The target was a B30.2/SPRY domain-containing protein from Lepidosauria.

Target sequence: MPVEQANVTLDPDTAHPDFTLSEDRKSARCGDVRKDLPDNPERFDAKYCVLGCEGFTTGRHYWEVEMQESRHWIVGVARESVKRKGWFCFNPEEGIWAVGQRGDQCQAYTSPETLLSLSSHLKRIRLFLDCTGGQVAFFNADTGASIFTFPPVSFPQERIRPWFWVGIGSQITLFPLRDVE

Starting binder: GPREFIDEIAEIVEELLFEKLPGKLSEEQKKRRIEKFRRVHEALMKDEKGKKYLENLSEEKLEEFFDELIELIYEVSELSVEEAKEIVEEARRR

Predicted complex (target, then binder):
């Protein structure tokens, strides 16, 4: 089965009001000022999250995320029905499979969390999703080194979407930057 | 009761957070961080997890609550893990 590179863009209808998304919807930054945006059902209103527009039910996909020297980021995938409003934890029970950095602490969002030792030179992560095989894995995009692989996942019968958390003062950028064709 | 205790701890955390926030931030920016903390704290307290703290604040639930406060500080600030823990530890002593 071939692995296809996904052209992920950020879904502005899901973005927390504190986010600024770039015009090409490839970058997200969490800022100081809350925007006056509609409180639609799909928008995160407490946790600083945003989803990718694309959703997958089959196949093998990968995409890359650059942290732009940021120290407050979490990247992964989430089930379509992930909670949008109010408080919730980030773990597979809530439908989130992710790794991230919170200041000086790096971890996989397992239950309980798994501490990670990440290279100080890590700038870009490759995320790998195998919907059929039930795999979520993370790699250093520059070196190819494995960062973390979740235990086999039994995905729900719903779309699995790219998912991001971005802390205040941090920014992420999705790759590839340009649509092909 | 438990509600008054949780409210008092949250207020102490707000004060300590304001003191610990980076000096390069303006007072307006610091107030925005405190507002973000309040919003996230209220979201937690309206959730089923938060309601359980109000029903039965055992030693076990209290430790969970303090761990959640550390997470709230991370959500809304530029502080390190150690700085967030220091704030919560100081709030516990009061």
């Amino acid at each position: 089965m071939p692995v296809e590179q996904a052209n992920v863009t950020l879904d502005p209808d899901t973005a927390h009001p504190d986010f600024t998304l770039s015009e090409d919807r490839k970058s997200a930054r969490c800022g100081d000022v809350r925007k006056d945006l509609p409180d639609n059902p799909e928008r995160f209103d407490a946790k600083y999250c945003v989803l990718g527009c694309e959703g997958f039910t089959t196949g093998r996909h990968y995409w890359e995320v650059e942290m732009q020297e940021s120290r407050h980021w979490i990247v992964g995938v989430a089930r379509e029905s992930v909670k949008r409003k109010g408080w919730f934890c980030f773990n597979p029970e809530e439908g989130i499979w992710a790794v991230g950095q919170r200041g000086d602490q790096c971890q996989a969002y397992t239950s309980p969390e798994t501490l990670l030792s990440l290279s100080s030179h890590l700038k870009r992560i490759r995320l790998f999703l195998d919907c059929t095989g039930g795999q979520v894995a993370f790699f250093n995009a520059d070196t190819g080194a494995s960062i973390f692989t979740f235990p086999p996942v039994s995905f729900p019968q719903e779309r699995i979407r790219p998912w991001f958390w971005v802390g205040i003062g941090s920014q992420i950028t999705l790759f590839p930057l340009r649509d092909v064709e | 009761g438990p509600r008054e205790f949780i409210d008092e701890i949250a207020e102490i955390v707000e004060e300590l957070l304001f003191e610990k926030l980076p000096g390069k931030l303006s007072e307006e920016q610091k107030k925005r961080r405190i507002e973000k903390f309040r919003r996230v704290h209220e979201a937690l307290m309206k959730d089923e997890k938060g309601k359980k703290y109000l029903e039965n604040l055992s030693e076990e639930k209290l430790e969970e609550f303090f761990d959640e406060l550390i997470e709230l500080i991370y959500e809304v600030s530029e502080l390190s893990v150690e700085e967030a823990k220091e704030i919560v530890e100081e709030a516990r002593r009061r």

All structures and effects on binding here were computed rather than measured, each outcome reflecting how a structure prediction model judged the interface.

## Candidate 1

E75→R/V76→L came out far behind the starting design in the prediction, so that design remained the template. In binder helix 4, E75 had formed a salt bridge with target K47 and a hydrogen bond to target W165, while V76 only grazed target Y48 and I168. The candidate could not be placed reliably on the target. Reversing a charge beside a lysine was the likelier cause, though the changes were not separated.

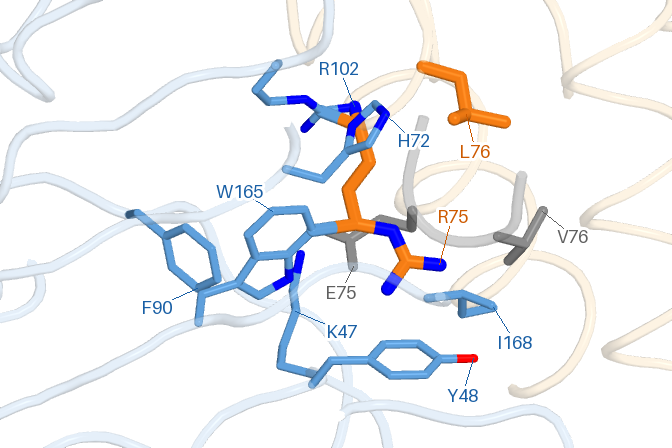
E75→R/V76→L, with old side chains in gray, new ones in orange, and target residues including K47, Y48 and W165 in blue. Here and below, any dashes link polar atoms that lie close in one sampled model; the description keeps to bonds found in a majority of the models.

## Candidate 2

Predicted affinity fell sharply with R33→L/Y74→F, and the template stood. R33, in binder helix 2, had paired with target D32 and rested against target I168, while binder Y74 lay against target R102. No dependable binding mode emerged. Leucine cannot form a salt bridge, which may have mattered more than losing the tyrosine hydroxyl.

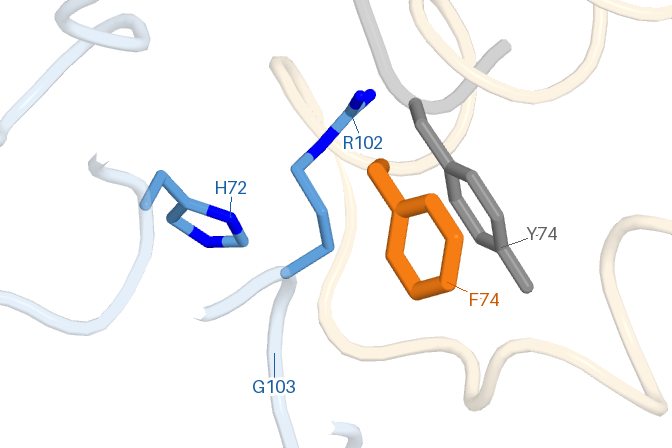
Y74→F beside target H72, R102 and G103.

## Candidate 3

D47→S/L62→I came out ahead in the prediction and became the template. Binder loop residue D47 had bridged to target K83 and leaned on target W87, whereas serine only brushed that ring. Position 62, in binder helix 4, had no consistent target contact before or after. Binder V40 also loosened from target W87, and binder E75 lost its hydrogen bond to target W165. These losses did not explain the improvement.

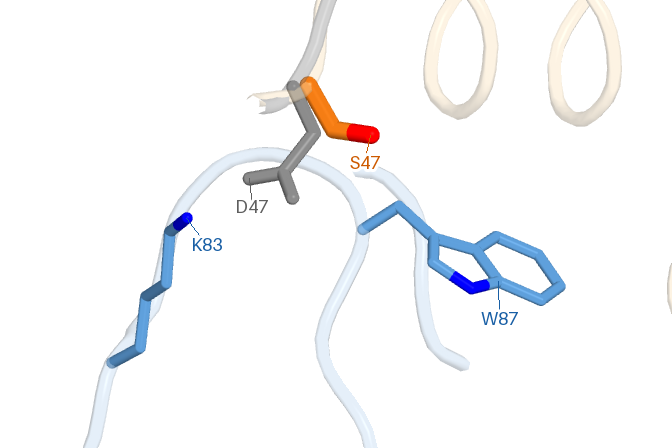
D47→S near target K83 and W87.

## Candidate 4

With R33→G/E75→S, the design was expected to be a much weaker binder, and neither change was kept. The salt bridges to target D32 and K47 both disappeared, and the binder docked differently. G33 made no lasting contact, while S75 sat against target Y48 and W165. The two charge pairs had probably helped orient the helices.

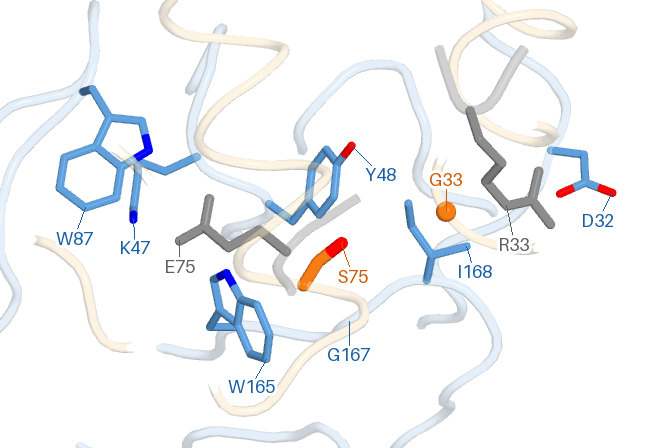
R33→G/E75→S with target residues including D32, K47, Y48 and W165.

## Candidate 5

Predicted affinity rose with K49→Q/Y74→T, making this the new template. In binder helix 3, K49 had just reached target C89; glutamine settled against target W87. Binder Y74 had contacted target H72 and R102, with hydrogen bonds to H72 and the G103 backbone. Threonine made only a backbone hydrogen bond to H72.

Binder V76 gained packing against target Y48, while binder E71 left target R102 and approached the like-charged target E113. A smaller residue at 74 may have let helix 4 seat better, but the glutamine could also have contributed.

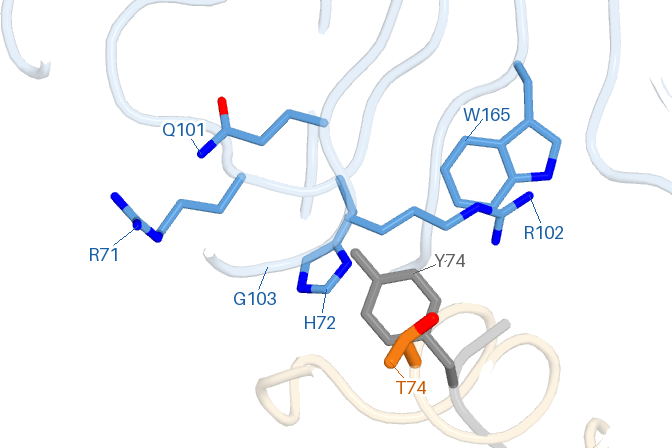
Y74→T among target residues including H72, R102 and G103.

## Candidate 6

L44→W/E78→I fell behind in the prediction and was dropped. At binder position 44, in helix 2, tryptophan lay against target W87 as leucine had. Binder loop residue E78 had skimmed target H72, I168 and G169; isoleucine skimmed only I168. Target W87 gained binder V40 and L72 as neighbours but lost E68, and binder E71 again paired with target R102. The contacts offered no clear reason for the decline.

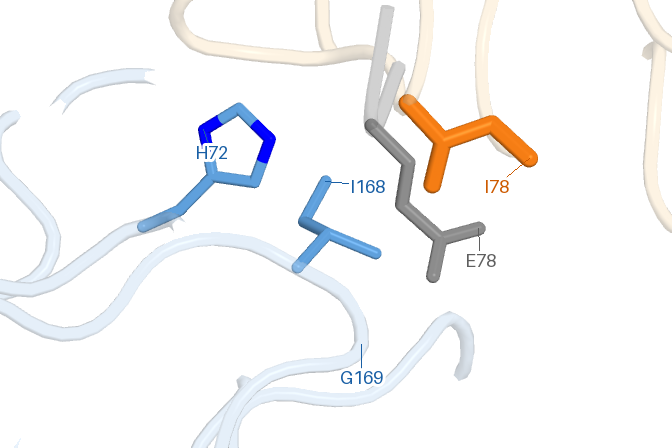
E78→I near target H72, I168 and G169.

## Candidate 7

E75→Y/L79→D brought a large fall in predicted affinity, leaving the template unchanged. Binder E75 had been bridging target K47 and R102 while lying against W165. The binder now adopted another orientation, with Y75 against target D45, A46 and G86. Binder position 79 lost its faint contact with target H72. Like arginine and serine earlier, tyrosine lacked the negative charge this basic patch appeared to need.

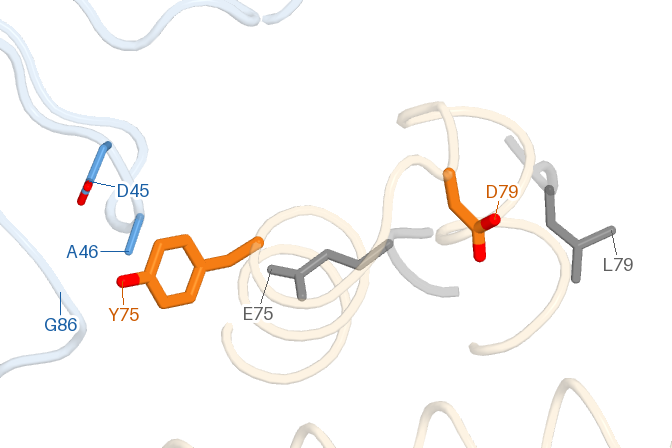
E75→Y/L79→D with target D45, A46 and G86, the old binder overlaid on the new pose.

## Candidate 8

T74→F/V81→I was expected to bind more weakly and was not carried forward. Binder F74 pressed against target H72 and R102, replacing threonine's backbone hydrogen bond. In binder helix 5, V81 had nestled against target R102 and Q105, but isoleucine only grazed Q105. Target W87 exchanged contacts with binder S47, Q49 and E68 for V40 and L72. Extra bulk at either position may have shifted the fit.

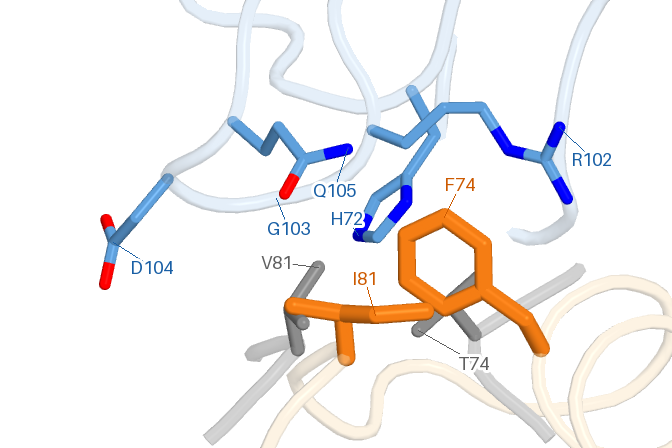
T74→F/V81→I beside target residues including H72, R102 and Q105.

## Candidate 9

The prediction put A43→R/L44→K far behind the template, which was retained. Binder A43 had lightly touched target A46 and W87. Arginine added a salt bridge to target D45 and a hydrogen bond to its backbone, but came close to the positive target R34. Binder K44 still met target W87, while binder K36 lost its hold on target D32. Repulsion, or the cost of replacing a hydrophobic contact with a charged one, may have outweighed the new bonds.

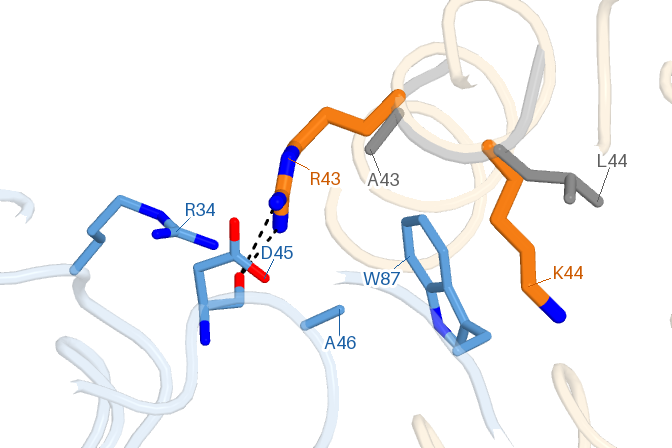
A43→R/L44→K with target R34, D45, A46 and W87, the old binder overlaid on the new pose.

## Candidate 10

For V40→D/S47→E, predicted affinity dropped steeply, and the pair was discarded. Binder V40 had sat loosely by target A46, Y48 and W87; aspartate hydrogen-bonded to Y48 and contacted W87. Binder E47 restored the salt bridge to target K83. However, binder Q49 and E68 left target W87, and binder K36 lost its hydrogen bond to the target D32 backbone. Stripping water from a carboxylate beside aromatic rings may have cost more than the new bonds returned.

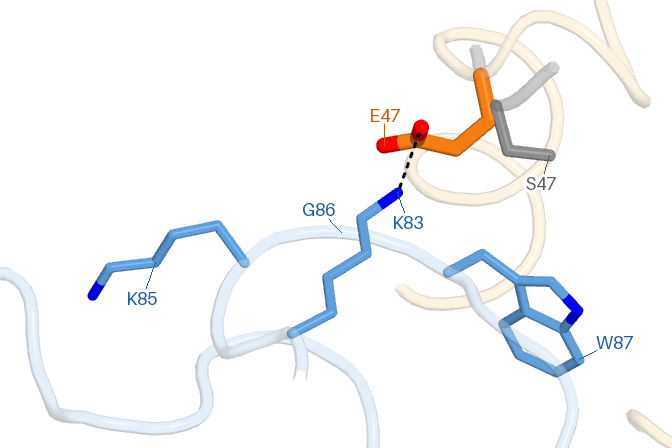
S47→E near target K83, K85, G86 and W87.

## Candidate 11

R33→N/S80→Y was expected to be a far weaker binder, so the template stayed. Binder loop residue S80 had made only glancing contact with target D104, whereas binder R33 had engaged target D32 and I168. The modelled placement was too uncertain to assign new contacts. Asparagine, like leucine and glycine before it, lacked arginine's charge and reach, although position 33 was never changed alone.

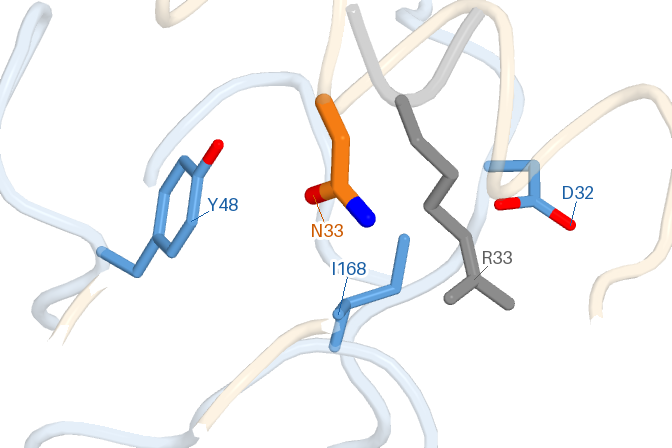
R33→N with target D32, Y48 and I168, the candidate overlaid on the template's pose.

## Candidate 12

E68→Y/V81→D lowered predicted affinity and was set aside. Binder position 68, in helix 4, contacted target W87 with either side chain. Binder D81 gave up valine's packing against target R102 and Q105 for a hydrogen bond to the target D104 backbone. This put two carboxylates close together, a plausible source of the loss.

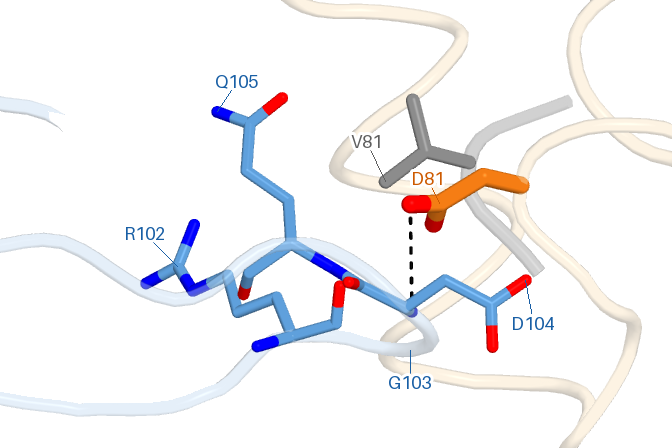
V81→D beside target R102, G103, D104 and Q105.

## Candidate 13

R39→Y/T74→W came out behind in the prediction and was not adopted. In binder helix 2, Y39 removed a positive charge near target R34, hydrogen-bonded to the target D45 backbone and touched target A46. Binder W74 leaned on target R102 but lost the backbone bond to target H72, and binder V76 drew away from target Y48. As with phenylalanine, an aromatic ring at 74 seemed to fit less well than threonine.

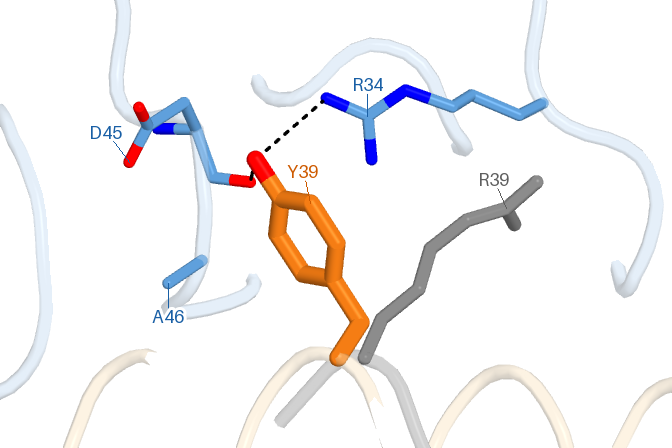
R39→Y near target R34, D45 and A46.

## Candidate 14

Predicted affinity fell a long way with V40→M/S47→I, and the template held. Binder M40 made fuller contact with target A46 and W87 than valine had. Binder I47 stayed against target W87, while binder Q49 lost touch with it. Crowding around the ring was possible, but the contacts did not account for so large a fall.

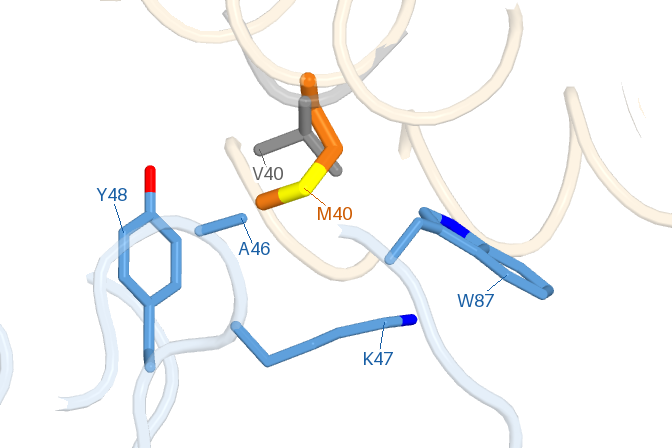
V40→M among target A46, K47, Y48 and W87.

## Candidate 15

V40→N/Y53→F was expected to be a stronger binder and became the template. In place of valine's loose contacts, binder N40 hydrogen-bonded to target Y48 and rested against W87. Position 53, in binder helix 3, had no persistent target contact with either residue. Binder A43 and L72 replaced Q49 and E68 against target W87, binder V76 gained target I168, and binder K36 lost a hydrogen bond to the target G31 backbone.

Asparagine made the same contacts as aspartate had, without the charge, which may explain their different outcomes. Both came with a second change, so the credit remained uncertain.

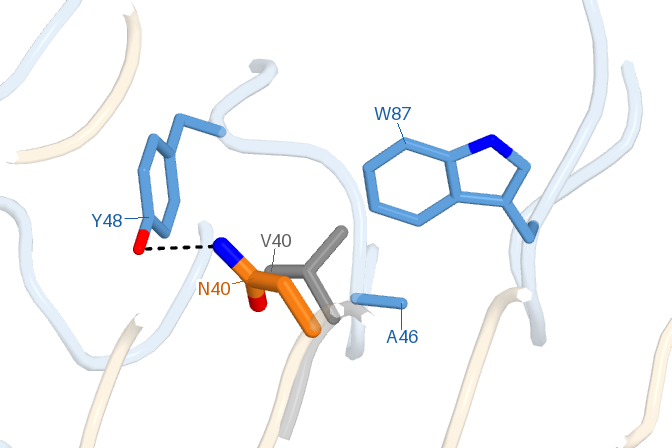
V40→N beside target A46, Y48 and W87.

## Final design

Candidate 15 was the best overall, far ahead of the start in the prediction and with a confidently modelled interface. It carried V40→N/D47→S/K49→Q/Y53→F/L62→I/Y74→T.

Final binder: GPREFIDEIAEIVEELLFEKLPGKLSEEQKKRRIEKFRRNHEALMKSEQGKKFLENLSEEKIEEFFDELIELITEVSELSVEEAKEIVEEARRR

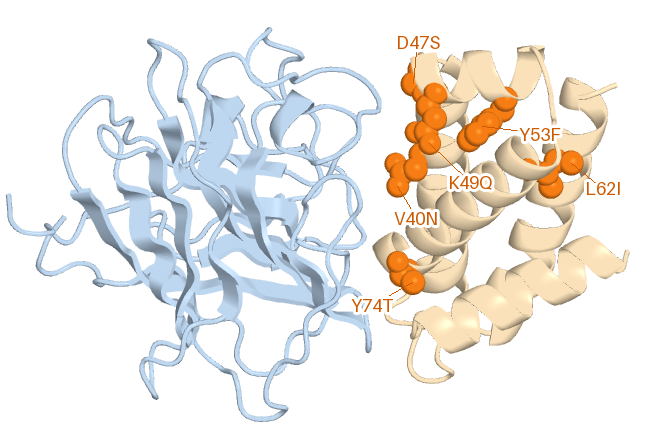
The final complex, with the target in pale blue, the binder in pale orange and side chains that differ from the start as orange spheres.

## What the predictions favored

The predictions favored two charged anchors on the binder: R33 against target D32, and E75 against target K47 and R102. Every candidate that replaced either fell far behind. Binder R32 and K36, never varied, added salt bridges to target D32 and D18 respectively.

Around target W87, the favored binder surface was modest in size and largely uncharged: A43, L44, S47 and L72, with a neutral amide at 40 hydrogen-bonding to target Y48. Compact side chains were also favored elsewhere on the binder, with threonine at 74, valine at 76 against target Y48 and I168, and valine at 81 against target Q105.

The predictions argued against aromatic rings at binder position 74, charge or added bulk at 43, 44 and 47, aspartate or methionine at 40, and an acid beside target D104. Extra salt bridges alone did not signal higher predicted affinity. Because all changes came in pairs, each preference for a single position remained an inference.